Varying a minibinder against a putative Salipiger aldolase

The target is a putative 4-hydroxy-4-methyl-2-oxoglutarate aldolase from Salipiger, or possibly one domain of it. Its binding site is mostly helical, with nonpolar side chains lying among charged and polar ones and a few loop residues alongside.

Target sequence: MSEGFRIREYWTRAKTADVERGKTLPVSNISDVMSRRVGAPADLRPMHRGGQLSGPALTVSVRPGDNLMLHKALIMAQPGDVIVVDAGGALDNAIMGELMLARAVQSGVAGVVIWGAIRDAAGIAQQDTPVFASGVSHRGPYKDGPGEIGFPISLGSMVVNPGDLVVGDDDGILVLPREAAAEILDRADKKHASEERQLETTLKGAYDGAWIDEALHRLGCEFVS

Starting binder, a 63-residue minibinder with three helices: TFDYSPNSKNRLADLIALEARAKKSKNPEAQRLLRQLEKAMDDDDKARVRRVGRQLDRVLEQE

The site includes a helical stretch from E98 to Q106, together with R119, D120, Q127 and K143 in loops. Below, residues numbered above 63 always belong to the target, and the rest to the binder. All structures and effects described here are model predictions, and none has been tested by experiment. Each variant is built on the best design so far, called the incumbent, and compared with it.

The first variant is K46N, in the binder's third helix, where the lysine forms a salt bridge with target D120. Predicted affinity is about the same, and the starting design remains the incumbent. The asparagine only grazes L99, but binder D44 also stops sitting close to the like-charged D120. Losing a repulsion may offset losing an attraction.

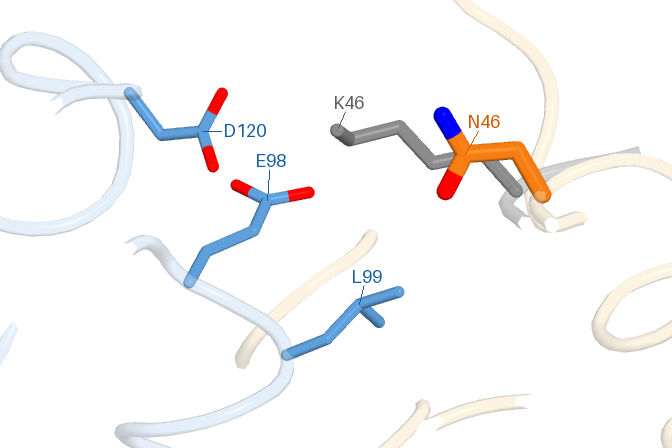
K46N beside target E98, L99 and D120, with the old side chain in gray, the new one in orange and target residues in blue. These views use one predicted model apiece and draw its polar contacts as dashes; the text goes by what most predictions agree on, which may be fewer bonds.

The next variant combines Y4E and L12I. Y4, in the opening loop, hydrogen bonds to E98 and rests against L99, while L12, in the first helix, lies against E98 and Q127. The pair comes out behind in the prediction and is dropped. E4 makes no lasting contact, whereas I12 adds L101 and A102, and several other contacts shift. Replacing a partner of E98 with another acid is a plausible cause, though the two changes cannot be separated.

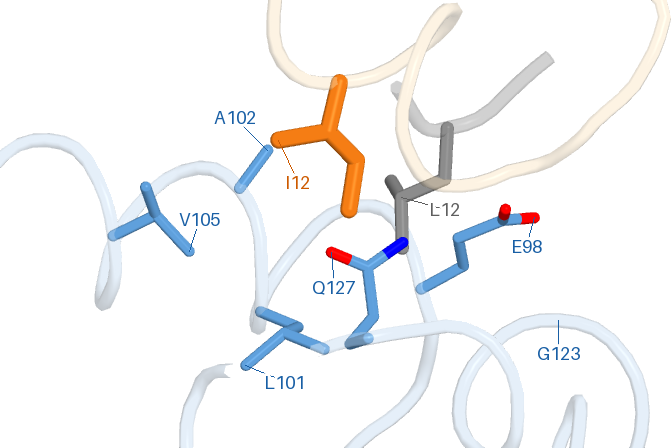
L12I with target E98, L101, A102, V105, G123 and Q127.

E38W and D42Q both alter the second helix. E38 only brushes R103, while D42 forms a salt bridge with it and a backbone hydrogen bond to K143. Predicted affinity is lower, so neither is kept. The tryptophan lies against R103 and the glutamine retains the K143 bond, but the salt bridge is gone, as is Y4's contact with L99. Removing two acids beside an arginine probably costs more than the ring returns.

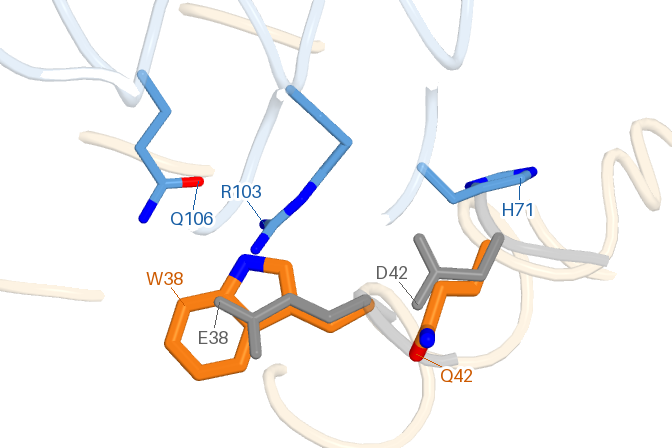
E38W and D42Q with target H71, R103 and Q106.

R11E reverses the charge of a first-helix arginine that pairs with target E98. This variant scores below the incumbent. The glutamate finds no stable partner, and binder V49 loses touch with L99. The likely reason is that an attraction to E98 has become a repulsion.

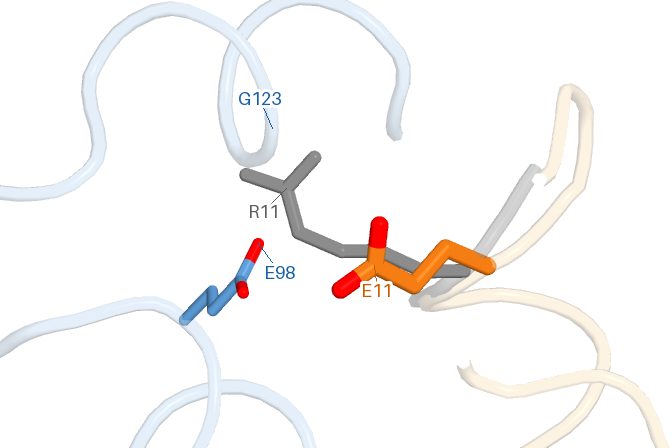
R11E with target E98 and G123.

R11F replaces the same salt-bridging arginine with an aromatic ring. Predicted affinity is again lower, and R11 stays. F11 settles against E98 and L99, and L12 and I16 gain contacts, but Y4 loses both of its own. Nonpolar contact seems a poor substitute for the polar bonds that E98 receives from R11 and Y4.

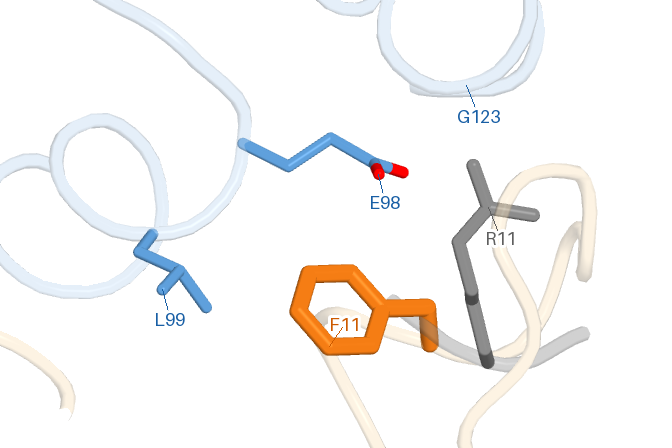
R11F with target E98, L99 and G123.

D43N neutralizes a second-helix aspartate that makes only slight contact with K143. The variant comes out roughly level in the prediction and is not carried forward. N43 hydrogen bonds to K143, while V49 loses its contact with L99. A new hydrogen bond may be worth little when it comes at the price of a negative charge near a lysine.

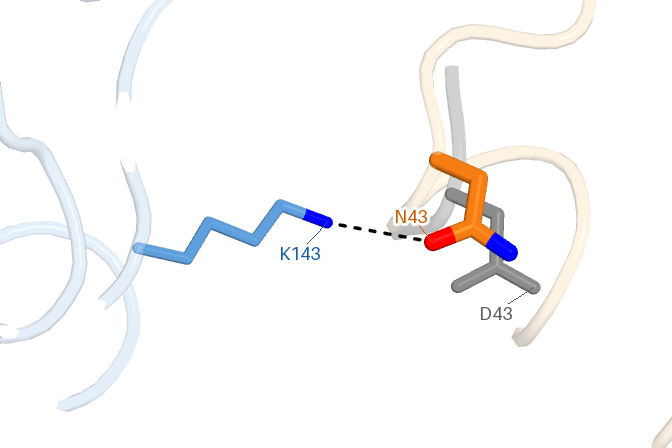
D43N with target K143.

L15M changes a first-helix leucine that skims L99 and A102. It scores about even with the incumbent, which stays in place. The methionine makes fuller contact with L99, I16 reaches Q106, and E19 hydrogen bonds to Q106, but V49 leaves L99. The flexible side chain may be redistributing contact more than adding useful grip.

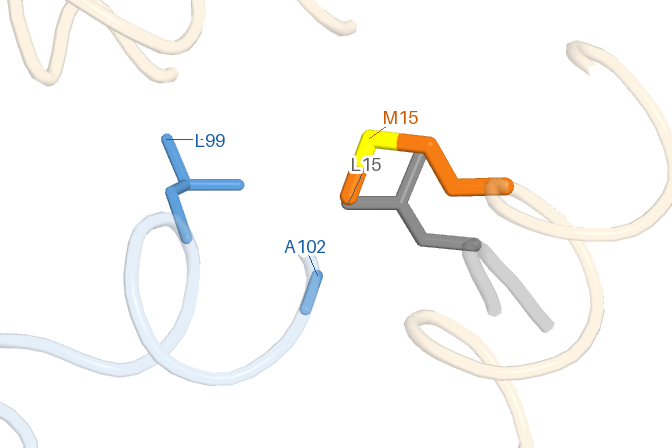
L15M with target L99 and A102.

Next comes R11E with L12N, changing the arginine paired with E98 and the leucine against E98 and Q127. Predicted affinity is far lower, and both are discarded. The model cannot place this binder reliably, so there are no new contacts to read. Since R11E alone does less harm, making position 12 polar probably adds to the loss.

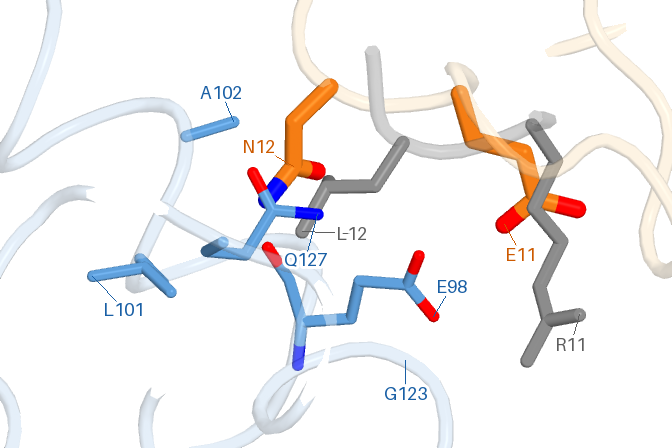
R11E and L12N with target E98, L101, A102, G123 and Q127.

E19T and E38Y arrive together. E19, in the first helix, rests against Q106, and E38 is at the fringe of R103. This variant scores above the starting design and becomes the incumbent, with both changes carried forward. T19 keeps the contact with Q106 and hydrogen bonds to it, Y38 lies against R103, and binder K23 gains a hydrogen bond to the Q106 backbone. The shorter threonine may let the helix sit more snugly there, but this comparison cannot divide the credit.

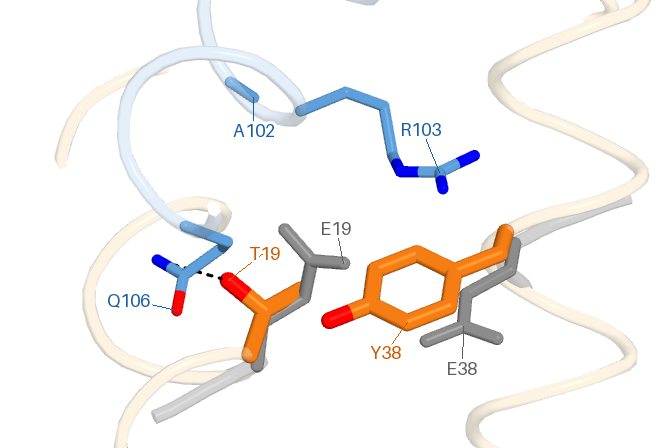
E19T and E38Y with target A102, R103 and Q106.

Y38E swaps the tyrosine lying against R103 for the original glutamate. Predicted affinity is higher, and this becomes the incumbent. E38 now lies along R103, forms a salt bridge with it and hydrogen bonds to Q106, although a backbone hydrogen bond between I16 and Q106 disappears. An acid can complement the arginine's charge as a ring cannot. Because this design differs from the start only by E19T, it also isolates that change as a gain. Threonine appears to help the same E38 engage a residue it once hardly reached.

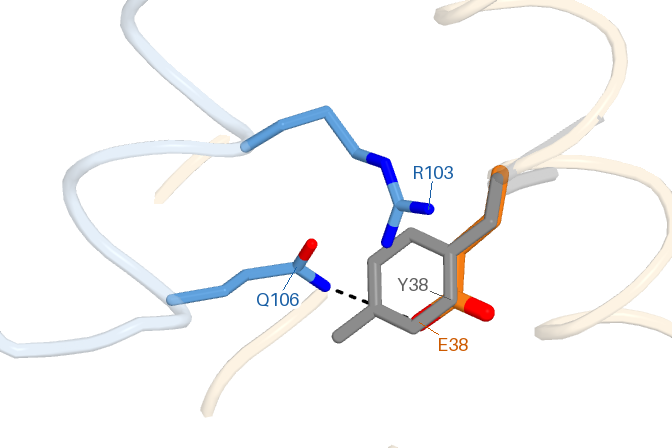
Y38E with target R103 and Q106.

K9T and L12Y change a loop lysine in faint contact with Q126 and the leucine against E98 and Q127. The variant comes out far behind in the prediction and is set aside. T9 has no consistent contact, Y12 adds L101 and A102, and E38 loses its hydrogen bond to Q106. The bulky ring may nudge the binder out of position, but the contacts do not explain so large a drop, and K9T could contribute.

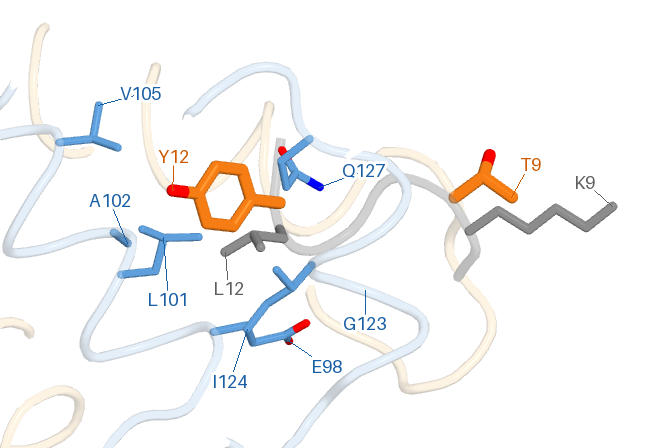
K9T and L12Y with target E98, L101, A102, V105, G123, I124 and Q127.

The following variant pairs T19L with M41I. T19 sits against Q106, and M41, in the second helix, spans L99, A102 and R103 in the incumbent. Predicted affinity is lower, so both residues stay as they were. L19 makes only glancing contact with A102 and Q106, and I41 no longer reaches A102. Either could be responsible: leucine lacks threonine's compact polar tip, and isoleucine lacks methionine's reach.

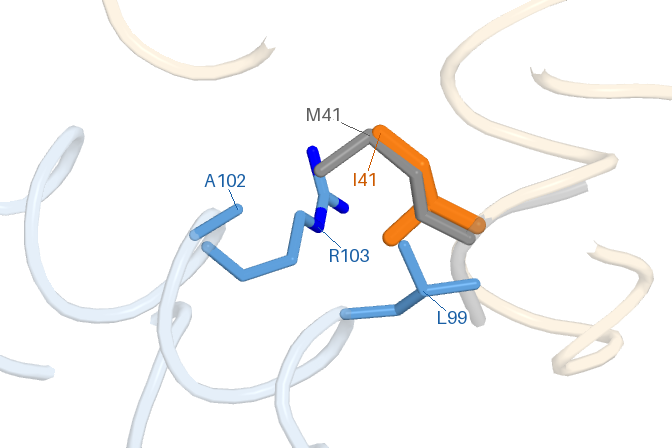
M41I with target L99, A102 and R103.

R11E is now combined with L12R, removing the salt bridge to E98 and putting an arginine where leucine meets E98 and Q127. This scores far below the incumbent and is not kept. No dependable bound arrangement emerges. Moving the positive charge one position along apparently cannot rescue the interface, perhaps because position 12 faces the nonpolar L101 and A102 as well as E98.

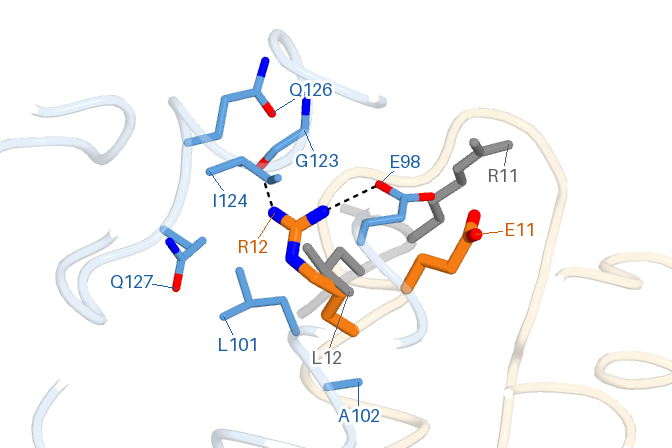
R11E and L12R with target E98, L101, A102, G123, I124, Q126 and Q127.

Y4F and L12F remove the hydroxyl from the tyrosine that meets E98 and L99, and enlarge the leucine against E98 and Q127. The pair comes out behind in the prediction, leaving the incumbent unchanged. F4 keeps L99 but cannot hydrogen bond to E98. F12 spreads onto L101, A102 and V105, and E38 loses its bond to Q106, as it does in the variant carrying L12Y. The missing hydroxyl, crowding by the ring, or both may be at fault.

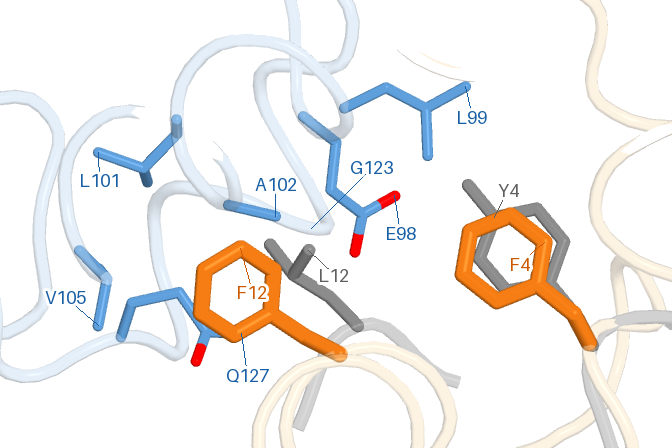
Y4F and L12F with target E98, L99, L101, A102, V105, G123 and Q127.

E38I puts a nonpolar side chain in place of the glutamate that engages R103 and Q106. Predicted affinity is lower, and the change is dropped. Isoleucine still touches R103 but makes neither the salt bridge nor the hydrogen bond. As with tyrosine here, contact without charge pairing seems to be worth less.

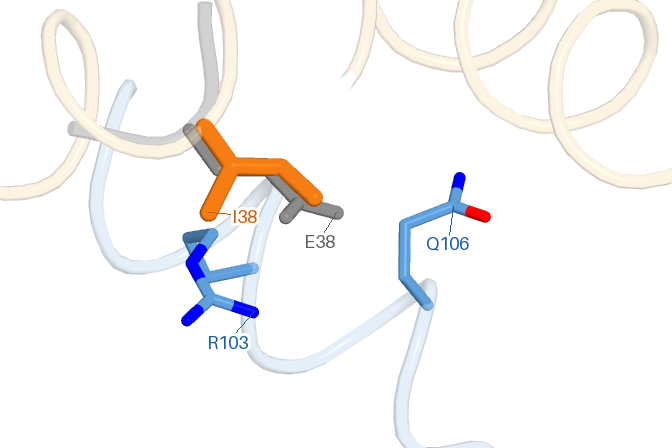
E38I with target R103 and Q106.

The best design overall is the one produced by Y38E, which is the starting binder with the single change E19T. Its predicted affinity is higher than that of the start, and its interface is modelled with confidence.

Final sequence: TFDYSPNSKNRLADLIALTARAKKSKNPEAQRLLRQLEKAMDDDDKARVRRVGRQLDRVLEQE

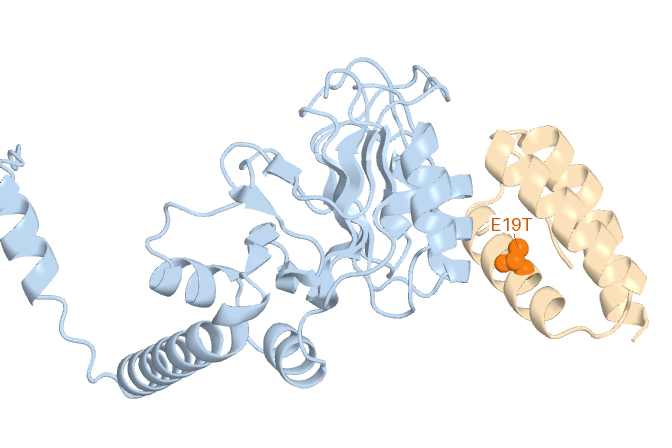
The final complex, with the target in pale blue, the binder in pale orange and the changed side chain, T19, as orange spheres.

For this target, the predictions favor matching charges on either side of a nonpolar patch. Target E98 is best served by a positive side chain at binder position 11, and probably by the hydroxyl of Y4. Target R103 suits acids, with single changes supporting E38 and only a paired change supporting D42. Near Q106, the small polar T19 is preferred to glutamate, accompanied by hydrogen bonds from K23 and E38. Between these, Y4, I16, M41 and V49 cover L99, A102 and V105, although I16 and V49 are never varied.

Leucine is the safest choice at position 12, since every variant replacing it scores lower, though each also carries a second change. Positions 15, 43 and 46 tolerate the one substitution tried at each. The predictions argue against an acid facing E98, against polar or aromatic residues at position 12, and against trading the salt bridges at 11 and 38 for nonpolar contact.